Designing a Minibinder Against a DsrE Family Protein

The binder covered a largely hydrophobic surface, formed by strands and neighboring helices and loops, on a DsrE family protein from a Chloroflexota bacterium. Every structure and outcome here was computed, and no binding was measured.

Target sequence, possibly a single domain: MHLVLCLLSGPRSEGAHTVKALATAALEGGHRVSVFLAGDGTGHGETLAPLRQAGARVVGCSADAAVRGWDRPGMPGRGSFVDLGEMAADADHLLVF

Starting binder, 82 residues: MRADVEVKNDILRIDIDRSDGSKETFERDLSKVSDDSKAMAVLILKFIFEGMVNTLIIFLPEGIVITAIRKGDDVEVRIEQN

Structure prediction before any mutation:
């Protein structure tokens, strides 16, 4: 199973906590997890490093980050909504927070 | 099937022309949802209608949940608020 989680809300949101919990559980169950960061979600820098170390693919919209002043080298996997579309085409489920 | 998705005057509107010729409209007041979240919800909703994904669930503030599931050439939509 491939689960794609799109995170629109910032680092302190309830949605961010839910994404981390779902991603952790899915990875422990042996499933593939991709996380796409958009909008305010592009503010998630090192807070998602444990998910990447556990095997999740993490990609963020560099345009959204740049608009918010977060376009910096520390941003996980720089990308765009094209990457989300490619993830979604390979996904069983797309959940947006 | 064809679908149009927009937000106008804080109202999300999804118009569906189904493959059997029938028409359906879904509306939801998103006045308590930020403008950025509204715009991104519209963009992401188009993924299911453009066939890029088969299952989509969007969780919005105020307990609003949008579920869209592709079944063949049509998409079933449900908007709930808890």

At the start, the binder's first helix lay across this surface, while its fourth strand formed backbone hydrogen bonds with the target's Leu94 and Val96. Each substitution was made in the best design so far and compared with it.

Design 1. Val53 to Phe changed a binder loop residue that rested against the target's Ala88 and Leu94. The prediction flagged a possible loss of affinity, and the substitution was dropped. No reliable bound arrangement emerged, so any explanation is tentative, but the ring may have been too bulky for a spot that accommodated valine.

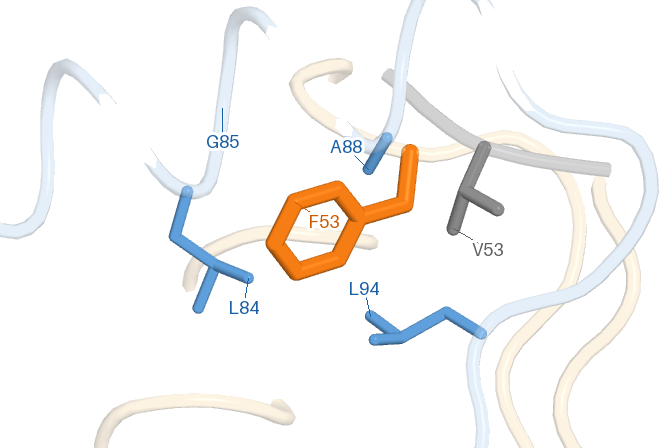
Val53 to Phe near the target's Leu84, Gly85, Ala88 and Leu94, with the old side chain gray, the new one orange and target residues blue. Throughout, dashed lines are the polar contacts of just the one model drawn; a bond that most other predictions lack is treated as absent in the text.

Design 2. Leu43 to Phe altered a residue in the binder's first helix that touched the target's Phe81. Predicted engagement improved, and Phe43 was carried forward. It still met Phe81, although the binder's Val53 lost its contacts with the target's Ala88 and Leu94. Two aromatic rings may have fitted together better than a leucine and a ring.

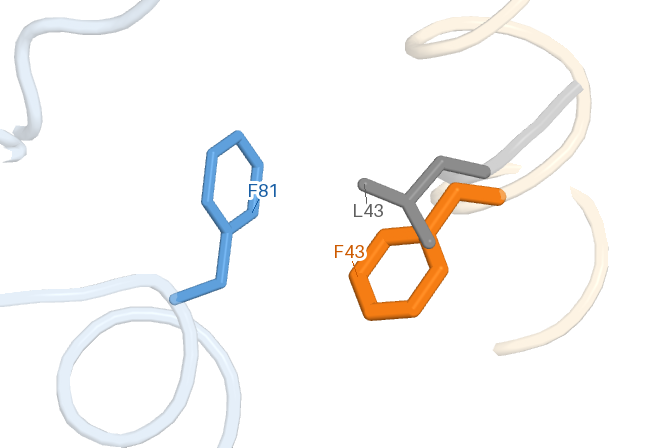
Leu43 to Phe beside the target's Phe81.

Design 3. Ile58 to Thr replaced a side chain on the binder's fourth strand that lay against the target's Val96. This variant was predicted to bind less strongly and was set aside. It could not be placed on the target with confidence. Threonine keeps isoleucine's branching but is smaller and carries a hydroxyl, which probably suited this greasy contact poorly.

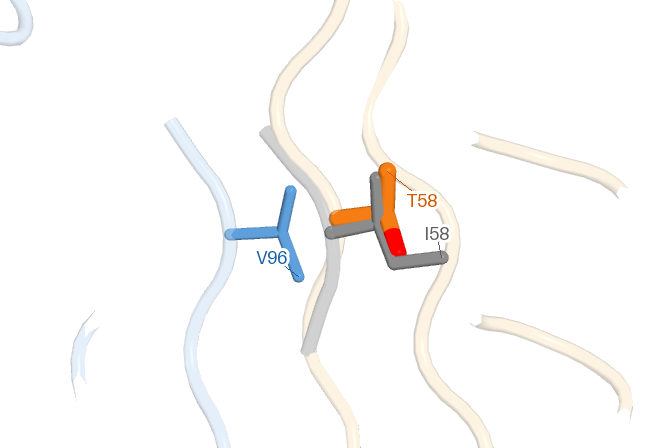
Ile58 to Thr beside the target's Val96.

Design 4. Phe59 to Lys changed the next strand residue, whose backbone bonded to the target's Val96 and whose ring touched the target's Phe97. The prediction pointed to a large loss of affinity, and Phe59 stayed. With no dependable model of the complex, the contacts could not explain the loss.

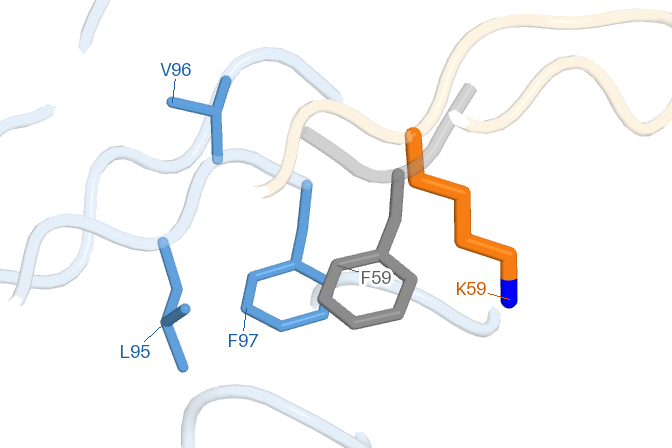
Phe59 to Lys near the target's Leu95, Val96 and Phe97.

Design 5. Phe59 to Thr put a small polar residue in place of the same ring beside the target's Phe97. Modelled engagement fell, though less steeply than with lysine, and the substitution was discarded. Again the binder's placement was uncertain, leaving the cause open.

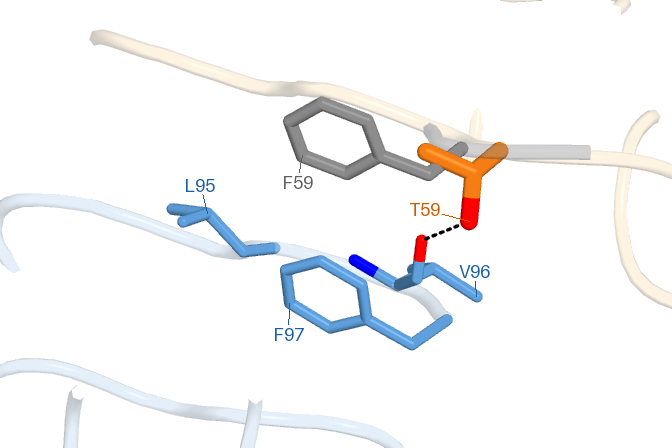
Phe59 to Thr near the target's Leu95, Val96 and Phe97.

Design 6. Ser37 to Tyr enlarged a residue in the binder's first helix that had made no consistent contact with the target. The variant was expected to bind more strongly and became the best design so far. Tyr37 reached the target's Leu8 and hydrogen-bonded to the backbone of its Phe97, while the binder's Val53 regained the target's Leu94. Tyrosine probably helped by offering both a nonpolar ring and a hydroxyl where serine had been too short to contribute.

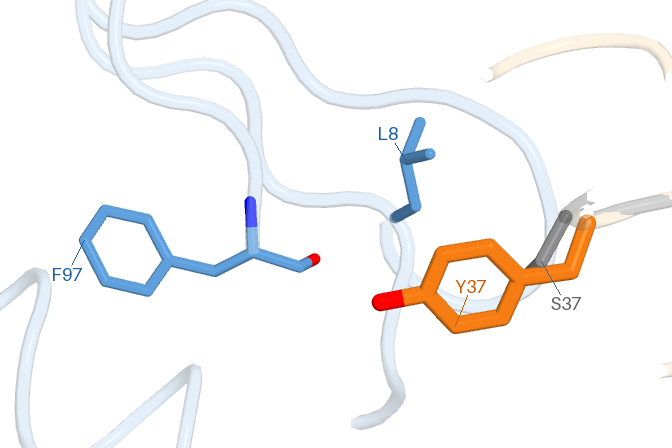
Ser37 to Tyr beside the target's Leu8 and Phe97.

Design 7. Phe43 to Ile removed the binder ring that met the target's Phe81. A possible drop in affinity was predicted, so Phe43 remained. Isoleucine only grazed Phe81, and the binder's Tyr37 lost its hydrogen bond, despite new contacts from the binder loop at Met52 and Val53. With both leucine and isoleucine ranking below phenylalanine, this position appeared to favor an aromatic ring.

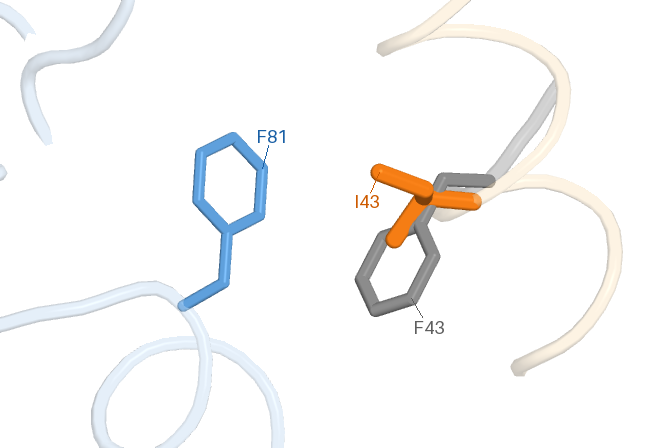
Phe43 to Ile beside the target's Phe81.

Design 8. Ile44 to Ala shortened a binder helix residue that pressed against the target's Leu84 and Val96. Computed engagement improved greatly, and Ala44 joined Phe43 and Tyr37 in the best design so far. Alanine only brushed the target's Leu94 and Val96, but neighboring contacts shifted. The binder's Tyr37 now lay against the target's Phe97, and the binder's Asp36 approached the target's Gly39 and Asp64, while the binder's Met40 left the target's Ala38 and Gly39. Isoleucine may have propped the helix away from its best fit, which would explain why a smaller residue helped.

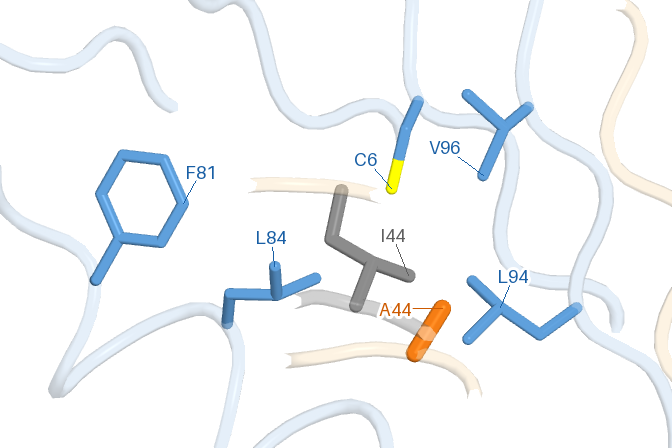
Ile44 to Ala among the target's Cys6, Phe81, Leu84, Leu94 and Val96.

Design 9. Phe47 to Met exchanged a binder helix ring that covered the target's Leu84, Gly85 and Ala88. The variant was predicted to bind about as strongly, and Phe47 was retained. Methionine kept only Ala88, but the binder's Phe43 picked up Leu84 and Gly85, perhaps making up the difference.

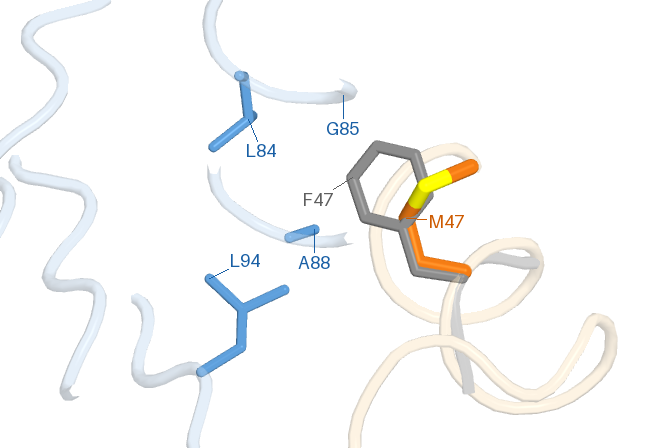
Phe47 to Met near the target's Leu84, Gly85, Ala88 and Leu94.

Design 10. Met40 to Trp changed a binder helix residue nestled among the target's Cys6, Leu8, Phe36, Phe81, Leu84 and Val96. The prediction signalled a large affinity loss, and Met40 stayed. Tryptophan kept most of these partners and traded Val96 for the target's Ala38, but the binder's Phe43 lost Phe81. The rigid double ring probably disturbed its neighbors in a pocket to which flexible methionine could conform.

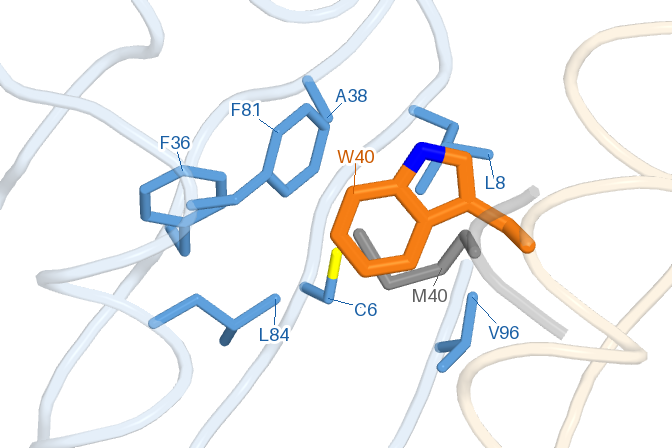
Met40 to Trp among the target's Cys6, Leu8, Phe36, Ala38, Phe81, Leu84 and Val96.

Design 11. Phe59 to Tyr added a hydroxyl to the binder ring touching the target's Phe97. Predicted engagement was comparable, and the substitution was not adopted. Both that contact and the backbone bond to the target's Val96 persisted, so the hydroxyl apparently added little.

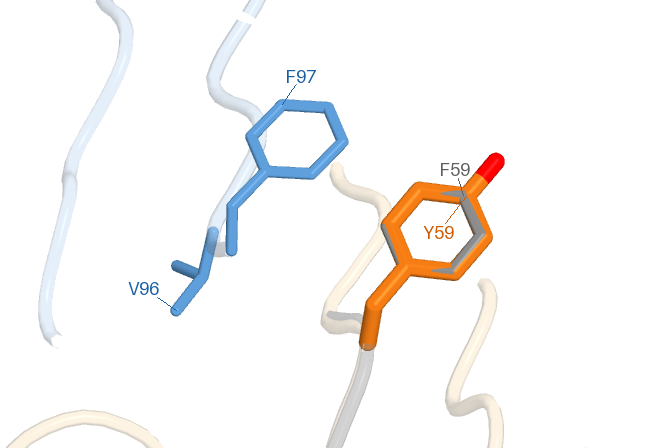
Phe59 to Tyr beside the target's Val96 and Phe97.

Design 12. Asp36 to Leu removed a binder helix charge that formed a salt bridge with the target's Arg68, while touching its Gly39 and lying near its like-charged Asp64. Binding was expected to weaken, so Asp36 was kept. Leucine touched the target's Leu8 instead, and the binder's Met40 lost the target's Cys6 and Phe36. The salt bridge was probably worth more than the new nonpolar contact and any relief from repulsion.

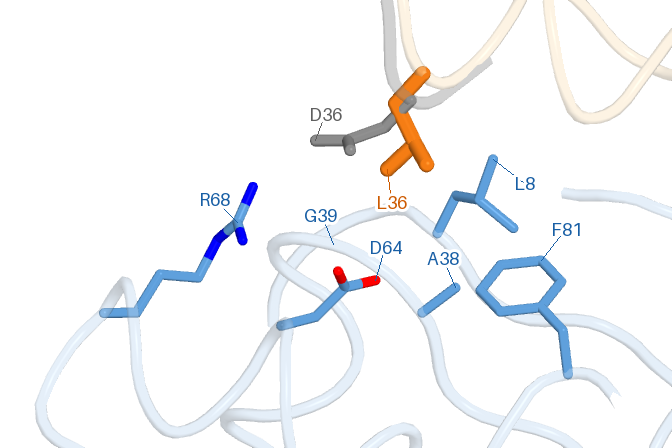
Asp36 to Leu near the target's Leu8, Ala38, Gly39, Asp64, Arg68 and Phe81.

Design 13. Phe59 to Val placed a small branched side chain where the binder's ring met the target's Phe97. The prediction indicated little change in affinity, and Phe59 remained. Valine still touched Phe97 and held the backbone bond to the target's Val96, suggesting that this design did not need a ring there.

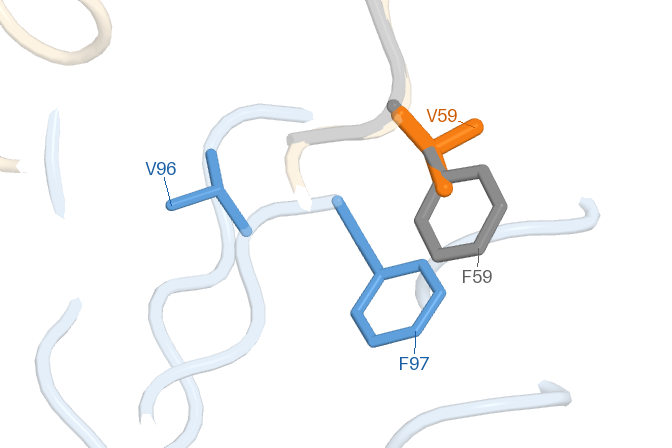
Phe59 to Val beside the target's Val96 and Phe97.

Design 14. Ala44 to Met lengthened the binder residue that lightly touched the target's Leu94 and Val96. Modelled engagement fell sharply, and Ala44 was retained. Methionine contacted both and also reached the target's Cys6 and Leu84, yet the binder's Met40, Phe47 and Met52 each lost a contact. Like isoleucine, it probably crowded the interface, gaining contacts at its neighbors' expense.

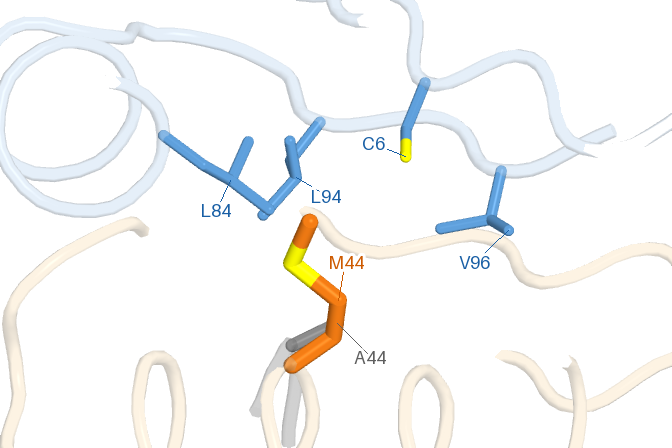
Ala44 to Met among the target's Cys6, Leu84, Leu94 and Val96.

Design 15. Asp36 to Arg reversed the binder charge that paired with the target's Arg68 and sat near its Asp64. The variant was predicted to bind less strongly and was dropped. Arginine bridged to Asp64 and touched the target's Phe81 but, like leucine, gave up Arg68. The original pairing was apparently the more useful one.

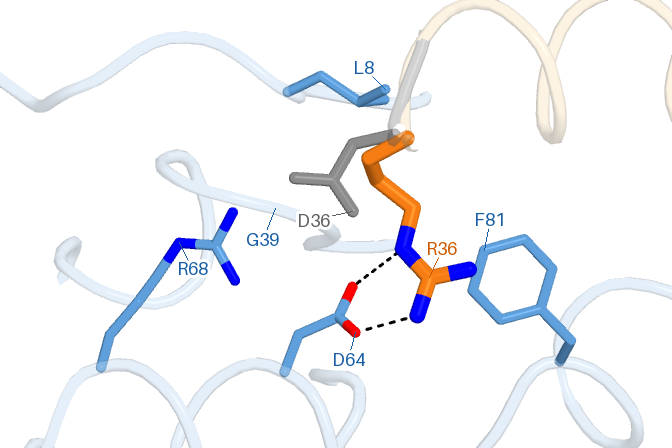
Asp36 to Arg near the target's Leu8, Gly39, Asp64, Arg68 and Phe81.

Design 16. Phe59 to Asp introduced a negative charge where the binder's ring touched the target's Phe97. Predicted affinity was about unchanged, and Phe59 stayed. Aspartate preserved that contact and the backbone bond to the target's Val96, so the backbone may have mattered most here. Lysine and threonine had been tried before Tyr37 and Ala44 were in place, and the later design may simply have been more tolerant, though this was not tested.

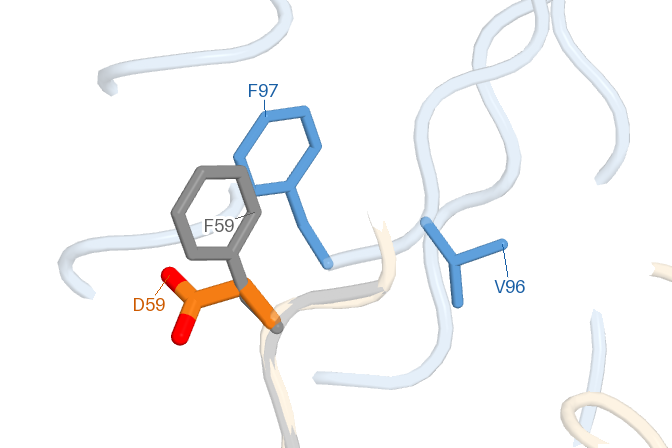
Phe59 to Asp beside the target's Val96 and Phe97.

The best design overall was design 8, combining Ser37 to Tyr, Leu43 to Phe and Ile44 to Ala. It was predicted to bind far better than the starting binder, with a confidently modelled interface.

Final sequence: MRADVEVKNDILRIDIDRSDGSKETFERDLSKVSDDYKAMAVFALKFIFEGMVNTLIIFLPEGIVITAIRKGDDVEVRIEQN

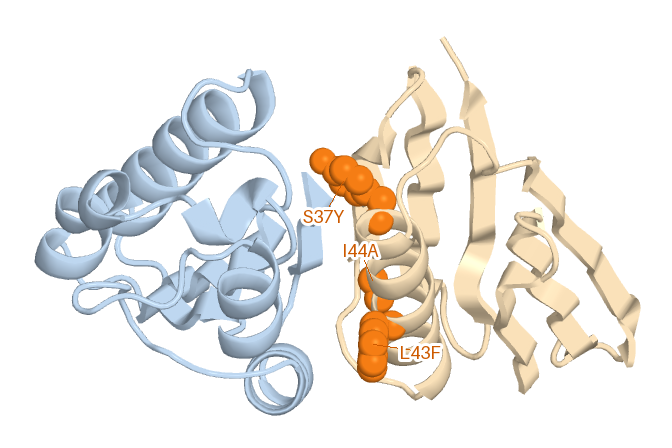
The final complex, with the target pale blue, the binder pale orange and side chains that differ from the start as orange spheres.

For this target, the predictions favor a binder strand whose backbone, from Asn54 to Phe59, pairs with the target's Asp92, Leu94 and Val96, alongside a closely fitted helix. On that helix they favor aspartate at 36 for the target's Arg68, tyrosine at 37 for its Leu8 and Phe97, flexible methionine at 40 for its hydrophobic pocket, an aromatic ring at 43 for its Phe81, and small alanine at 44. Binder position 47 accepted phenylalanine or methionine, while valine was preferred to phenylalanine at 53 and isoleucine to threonine at 58. Position 59 tolerated varied side chains in the best design, although lysine and threonine fared poorly earlier. The predictions chiefly argue against extra bulk at binder positions 40, 44 and 53, a polar side chain at 58, and giving up the salt bridge at 36.